Fitting a minibinder to a bacterial N-acetyltransferase

The site on this bacterial N-acetyltransferase posed a problem of mixed chemistry. Strands, loops and helices brought nonpolar side chains, exposed backbone and charges of both signs into one surface. A binder had to cover the greasy parts without stranding polar groups that would otherwise be satisfied by water.

Target sequence: MKNAFLVGESIYLRPLEQEDAAQLAAWLNDREVTRTLLVHRPINRAGEERYLEQIAQSENDVNLGIARRDDALIGVTGLSALDTKNRHASFGIFIGDKTQWGKGYGSEATRLMVGYAFDTLNLNKVWLHVIEHNERAIRAYERVGFRREGLLRDHAFVEGRYWAEVVMSLLREDWQRARAG

Starting sequence of the 69-residue minibinder: MTKREEFDRIIEAFREAFNRSDGSESSYLDLLTAAVRALLRLGLLGPDNDDEAFERFREIRDEARRRRR

A model of the two together, with the target as the first chain:
Amino acid sequence: MKNAFLVGESIYLRPLEQEDAAQLAAWLNDREVTRTLLVHRPINRAGEERYLEQIAQSENDVNLGIARRDDALIGVTGLSALDTKNRHASFGIFIGDKTQWGKGYGSEATRLMVGYAFDTLNLNKVWLHVIEHNERAIRAYERVGFRREGLLRDHAFVEGRYWAEVVMSLLREDWQRARAG
Amino acid sequence: MTKREEFDRIIEAFREAFNRSDGSESSYLDLLTAAVRALLRLGLLGPDNDDEAFERFREIRDEARRRRR
Repeated sequence: MKNAFLVGESIYLRPLEQEDAAQLAAWLNDREVTRTLLVHRPINRAGEERYLEQIAQSENDVNLGIARRDDALIGVTGLSALDTKNRHASFGIFIGDKTQWGKGYGSEATRLMVGYAFDTLNLNKVWLHVIEHNERAIRAYERVGFRREGLLRDHAFVEGRYWAEVVMSLLREDWQRARAG
Repeated sequence: MTKREEFDRIIEAFREAFNRSDGSESSYLDLLTAAVRALLRLGLLGPDNDDEAFERFREIRDEARRRRR
């Protein structure tokens, strides 16, 4: 394991490095990967390298690579819009390596980030948006303990039509209650 | 102390810490992170024993959960 920050059974989370930029650009240009994301313009390695430099210096973002125990990078997860006064952040994740979908890696990474958000960053709330047609992700978030709290009408334009985005959140109190049970 | 003995000592420290915890998945993952980082820092974890280490962590979790039923 290379520079492991958080460790799960099947995967670990690590800082993203400059050498990851080409893989990230490849994933973000893959229409199957971006189908549920808001990326709609081509991106190259140089553009992704600049993004990595910006997030490395950001106080409002945490971004981690998702790697298997054999060190294969398979995705990205993070917290954004970190608000230290109100103690909340937005959660995001994608598994860019399509051969690794359906193996529970996304759920495992989500649990690691939620634990980090509450136990290390001392947040009160983690929230996210998910496109309404992504029923698989919505169910996975619900299994982690996220609850639906809103709907953003016509918020995403994907594949020639508008979709709502479901707003979901998890409170520290609810997460702690689930741990106690 | 041999490397094997140091490896086993860290696994047992994990067992003791997890048995004192609330037994939750979150506690398991926190202690797993700590134990694996300790093994890596000391040069005690690699391809030759990686599967063994994670099998022992799972066994400790499963044993503790059976005892709490």

All structures and binding outcomes described here were computed, and none was measured in the laboratory.

At the outset, the binder's second helix lay across target residues M1 to E9 and reached L112 and R179, while its third helix met target M1, V7, E9 and R69. Each step applied one or more substitutions to the baseline, the best design up to that point, and was compared with it.

The first step was R37K, and this variant was predicted to bind about as tightly as the baseline. Binder R37, in the second helix, had made a hydrogen bond to the backbone of target F5. Lysine kept it, also bonded to the backbone of target A4 and packed against F5, while binder S24 gained a hydrogen bond to target R179. Either long, basic side chain could apparently serve this stretch of backbone, and arginine stayed.

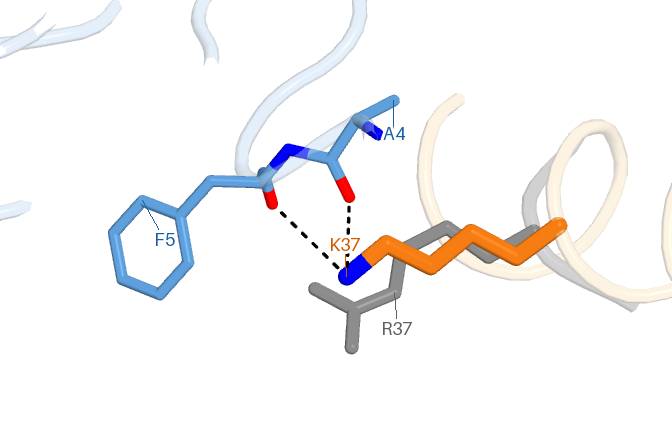
R37K beside target A4 and F5, with the old side chain in gray, the new one in orange and target residues in blue. Dashes in these pictures mark polar contacts in a single prediction; the text goes by what most predictions agree on, which may be fewer bonds.

Predicted affinity after F54M stood below that of the baseline. Binder F54, in the third helix, had packed against target M1, V7, E9 and R69. The methionine variant could not be placed on the target with confidence, so its contacts were unknown. A flexible chain may have been a poor replacement for a broad, rigid ring spanning several neighbors. Phenylalanine was retained.

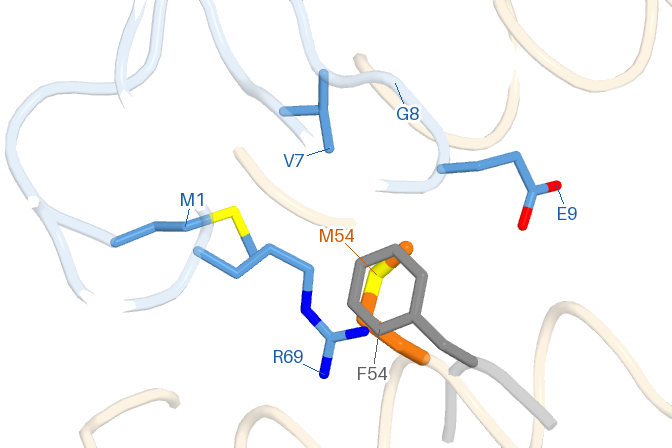
F54M with target M1, V7, G8, E9 and R69.

S24D appeared to be neutral for predicted binding. Serine, in the binder loop preceding the second helix, had rested against target R179, and aspartate turned that contact into a salt bridge. An ion pair near solvent often repays little more than the cost of removing water from its charges, which may have been the case here. The baseline did not change.

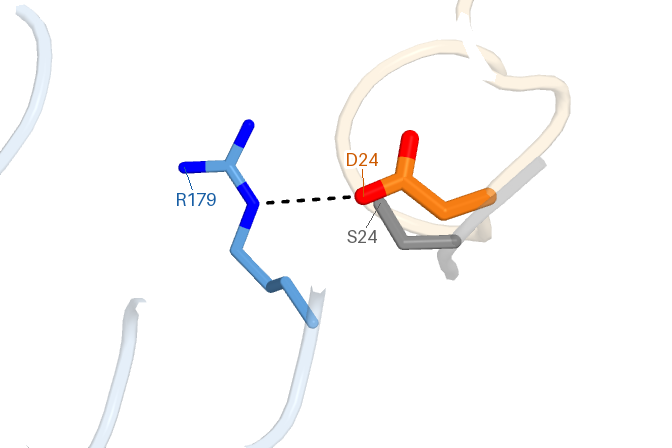
S24D next to target R179.

With L29F/D30T, the binder's modelled hold on the target tightened greatly. In the second helix, L29 had packed on target L112, and phenylalanine extended the contact to target G8. Glycine has no side chain, so a flat ring can lie close to its backbone. Binder D30 had sat near the like charge of target D119, whereas threonine made no persistent contact. Elsewhere, binder E25 gained a salt bridge to target R111, although the contacts of binder S26 with target R179 and binder R37 with target F5 lapsed. Better packing and relief of repulsion were both plausible causes, but their shares could not be separated. The pair became part of the baseline.

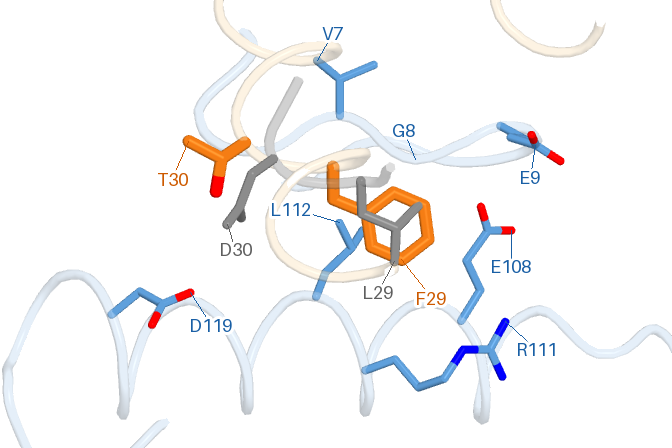
L29F/D30T among target G8, R111, L112, D119 and their neighbors.

For F29W/D51S, the forecast was much weaker binding. Tryptophan kept the ring's contacts with target G8 and L112 and also reached target E9. In the third helix, binder D51 had formed a salt bridge with target R69, which serine only grazed. Binder S26 also lost its packing on target W175, and binder L32 on target V7. The larger ring may have shifted the helix, the lost ion pair may have mattered, or both. Neither substitution was kept.

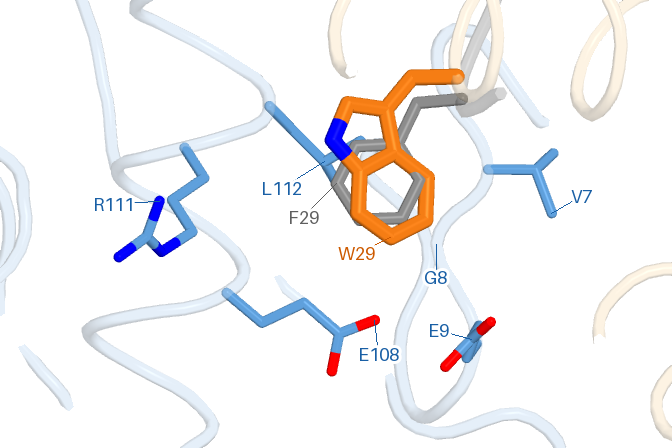
F29W with target G8, E9, L112 and nearby residues.

After L40V, computed binding moved neither up nor down appreciably. Binder L40, in the second helix, had packed against target M1, and the shorter valine scarcely reached it. That this cost so little suggested a peripheral contact. Leucine remained in the baseline.

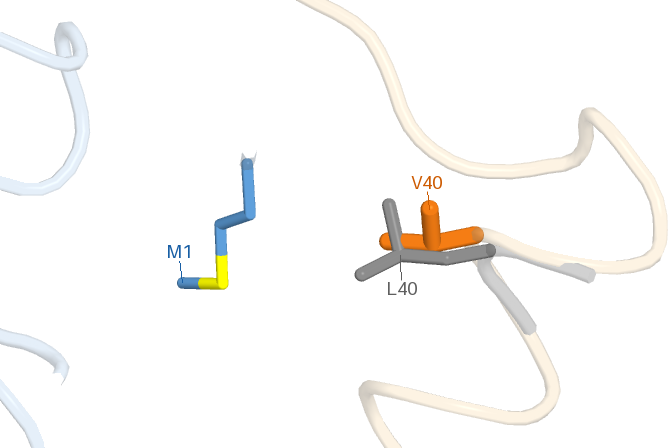
L40V beside target M1.

The D50Q variant was predicted to bind more tightly than the baseline. Binder D50, in the third helix, had packed on target R69 and formed a salt bridge with it. Glutamine preserved the packing and exchanged the ion pair for a hydrogen bond to the R69 backbone. Binder R37 regained its bond to the backbone of target F5, and binder R58 went from packing on target E9 to a salt bridge with it. With binder D51 available to pair with the arginine, a longer, neutral side chain able to reach the backbone may have been more useful than another acid. D50Q was carried forward.

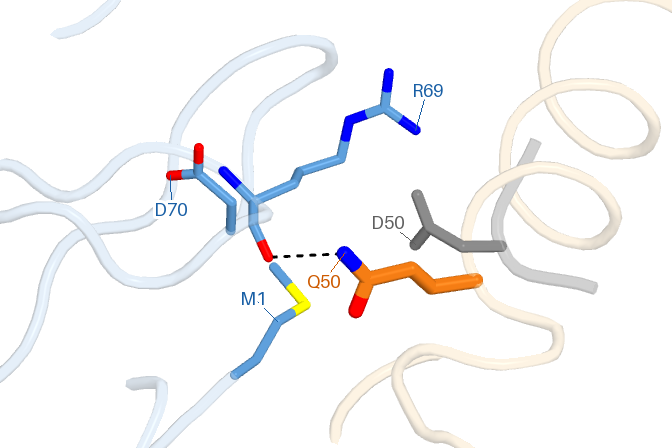
D50Q with target M1, R69 and D70.

Expected affinity after E25I/Y28H fell below that of the baseline. Both positions lay in the second helix. Isoleucine still packed on target R111 but could not reproduce the salt bridge of binder E25. Histidine packed on target E9, which binder Y28 had only brushed, and binder L32 and R61 also came to pack there. Meanwhile, binder R58 lost its salt bridge to target E9, and binder S27 its hydrogen bond to target R179. Added packing seemed not to compensate for the lost polar pairings, though neither substitution could be blamed alone. Both were discarded.

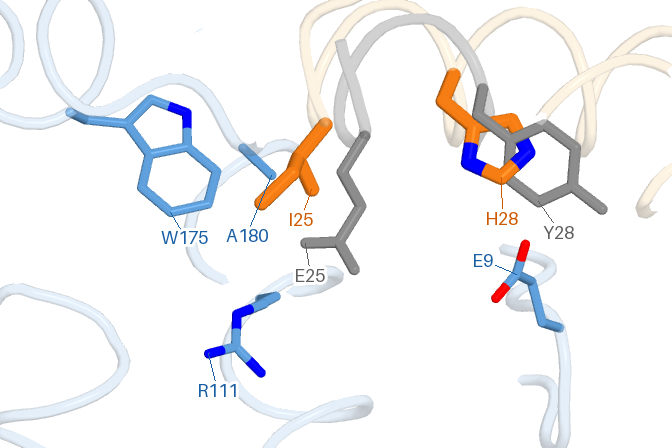
E25I/Y28H with target E9, R111, W175 and A180.

F29L/Q50E amounted to a large loss in predicted binding. Leucine at binder position 29 touched target R111 and L112 but no longer covered G8. Glutamate at position 50 formed a salt bridge with target R69 in place of the backbone hydrogen bond, and binder R58 slipped from its salt bridge with target E9 back to simple packing. The result agreed with the earlier gains on introducing phenylalanine and glutamine, without showing which reversal cost more. The baseline stood.

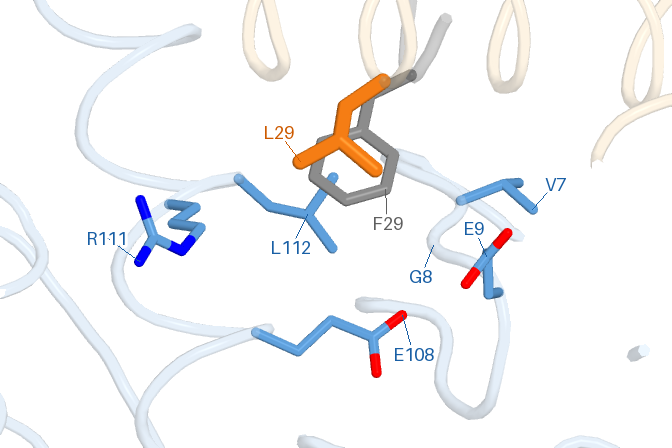
F29L with target G8, R111, L112 and surrounding residues.

With F29W/R58K, the predicted grip on the target loosened sharply. Tryptophan added target E9 and E108 to the ring's contacts with G8 and L112, and binder E25 lost its packing on target R111. In the third helix, lysine no longer had the close approach to the like charge of target R69 that binder R58 had made, but it merely packed on target E9 instead of forming a salt bridge. Both variants with W29 had now fared badly, hinting that the indole was too bulky, although each had also given up an ion pair. The pair was set aside.

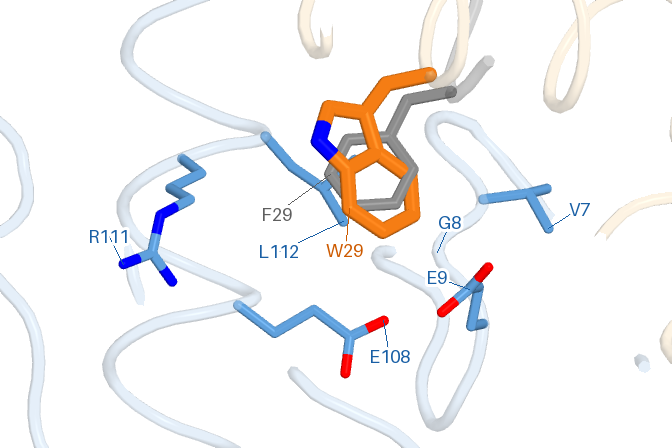
F29W with target G8, E9, E108, L112 and their neighbors.

For S26W, the prediction was much stronger binding. In the baseline, this serine of the second helix had hydrogen-bonded to target D119 and touched W175 and R179. Tryptophan packed against target L112, G115, Y116, D119 and W175 while still making a hydrogen bond to D119. Binder F29 gained packing on target R111, and binder S27 lost its bond to target R179. The indole appeared well suited to this helical surface, since it could fill the space over a glycine, meet nonpolar neighbors and offer its NH to the aspartate. S26W entered the baseline.

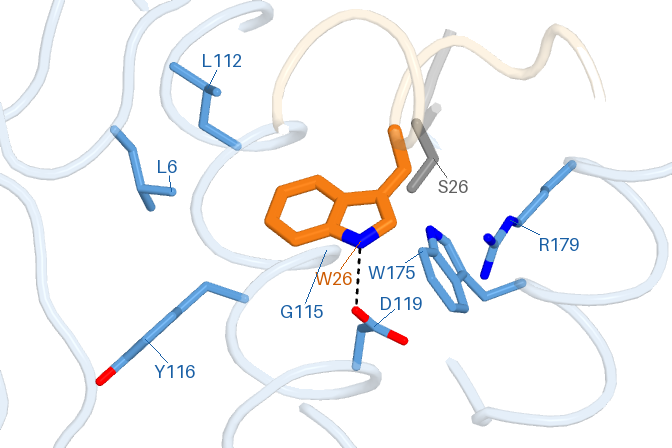
S26W among target L112, G115, Y116, D119, W175 and R179.

In the calculation, F54L moved binding steeply downward. Leucine kept the contacts of binder F54 with target M1 and R69 but did not reach V7. Packing was also lost between binder F29 and target R111 and between binder Q50 and target R69. New contacts, from binder W26, T33 and Q50 to target R179, L6 and M1 respectively, did not make up the difference. Together with F54M, this suggested that nonpolar character was insufficient and that the shape of the ring mattered. Phenylalanine stayed.

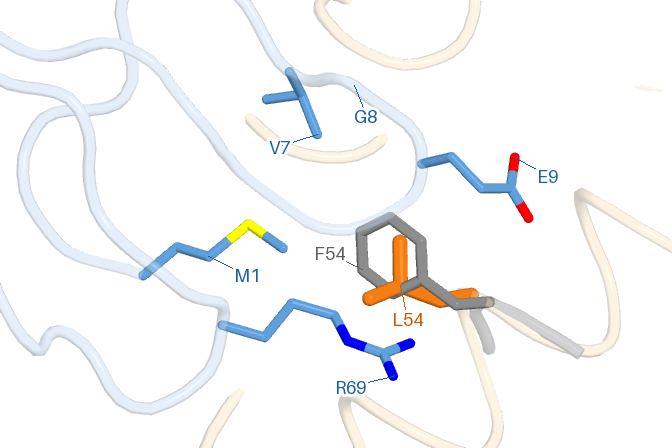
F54L with target M1, V7, G8, E9 and R69.

The E25K/F29Y variant was expected to bind far less tightly than the baseline. Lysine at binder position 25 replaced the salt bridge to target R111 with a close meeting of positive charges. Tyrosine kept the ring's contacts with target G8, R111 and L112 and added E108. Binder W26 lost its packing on target L112 and Y116, and binder T33 on target V7, while binder W26 and S27 picked up contacts with target R179. Repulsion and a poorly accommodated hydroxyl were both possible reasons for the disturbance. Neither substitution was adopted.

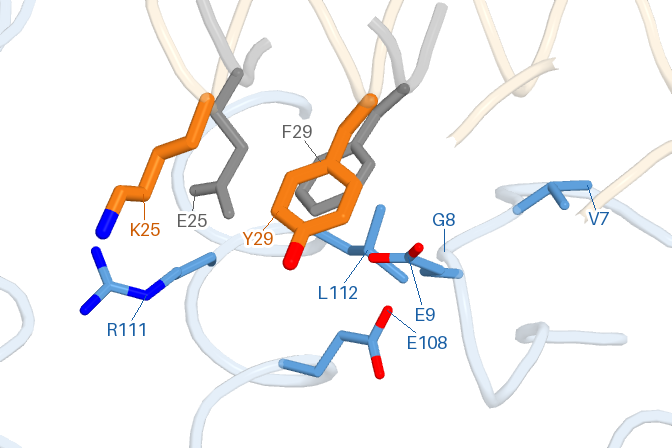
E25K/F29Y with target G8, E108, R111, L112 and nearby residues.

Computed affinity after W26S/L32F lay far below that of the baseline. Binder W26 had covered the surface around target G115, and binder L32, further along the same helix, had packed on target V7 and G8. No reliable bound arrangement emerged, so the new contacts could not be read. Removing the indole presumably undid its earlier benefit, but the effect of phenylalanine at position 32 remained unknown. The baseline was kept.

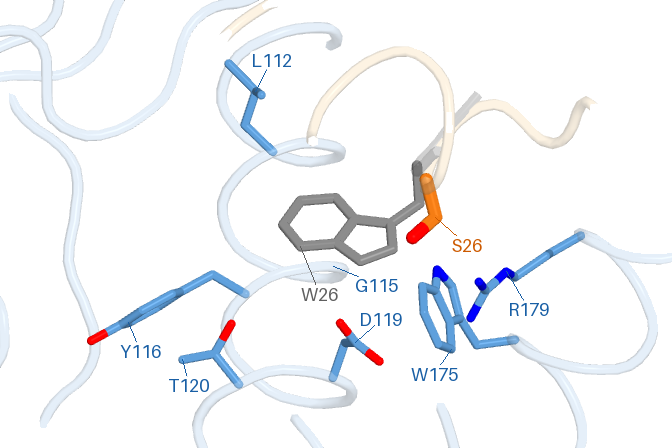
W26S, with the variant laid onto the earlier design's pose, near target L112, G115, Y116, D119 and W175.

W26F registered as a loss for predicted binding. Phenylalanine packed on target G115, D119, W175 and R179, but it missed L112 and Y116 and had no donor for the hydrogen bond to D119. Binder S24, F29 and Q50 also lost packing on target R179, R111 and R69, respectively. An aromatic ring alone thus seemed inadequate, though tryptophan's greater size and its NH could not be told apart as causes. Tryptophan was retained.

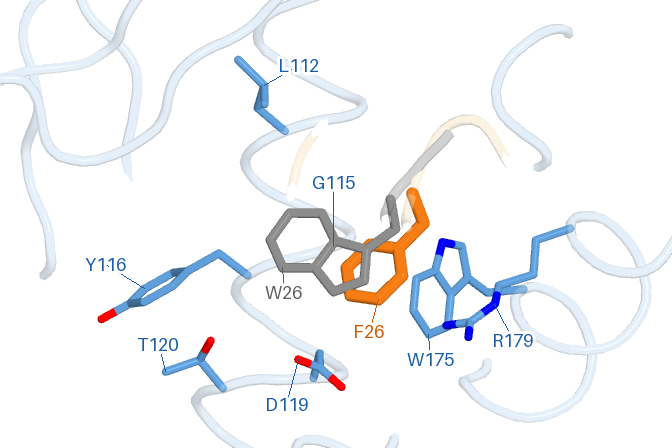
W26F among target L112, G115, Y116, D119, W175 and R179.

The best design overall carried S26W/L29F/D30T/D50Q. It was predicted to bind far better than the starting design, and its interface was modelled with confidence.

Final sequence: MTKREEFDRIIEAFREAFNRSDGSEWSYFTLLTAAVRALLRLGLLGPDNQDEAFERFREIRDEARRRRR

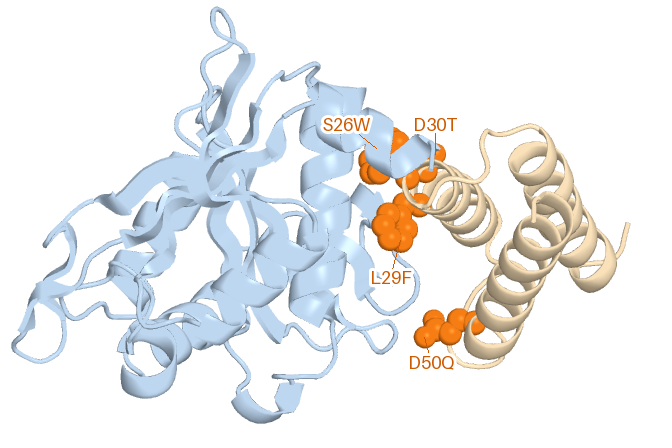
The whole final complex, with the target in pale blue, the binder in pale orange and side chains that differ from the start as orange spheres.

For this target, the predictions favored a binder built on aromatic side chains of particular shapes. Position 26 was best served by tryptophan, covering target L112, G115, Y116 and W175 and bonding to D119. Position 54 called for phenylalanine against target M1, V7 and R69, with leucine and methionine both inferior. Phenylalanine was also favored at position 29, over target G8 and L112, although it was only ever compared with leucine, tyrosine and tryptophan alongside other substitutions.

Around these rings, the predictions preferred glutamine to an acid at binder position 50, where it reached the backbone of target R69. On the weaker evidence of paired substitutions, they favored keeping binder E25 opposite target R111, binder D51 opposite target R69 and binder R58 opposite target E9, and avoiding like charges at position 25 near target R111 and position 30 near target D119. Binder positions 24, 37 and 40 tolerated the substitutions tried, and an added salt bridge or a longer set of contacts did not by itself improve predicted binding.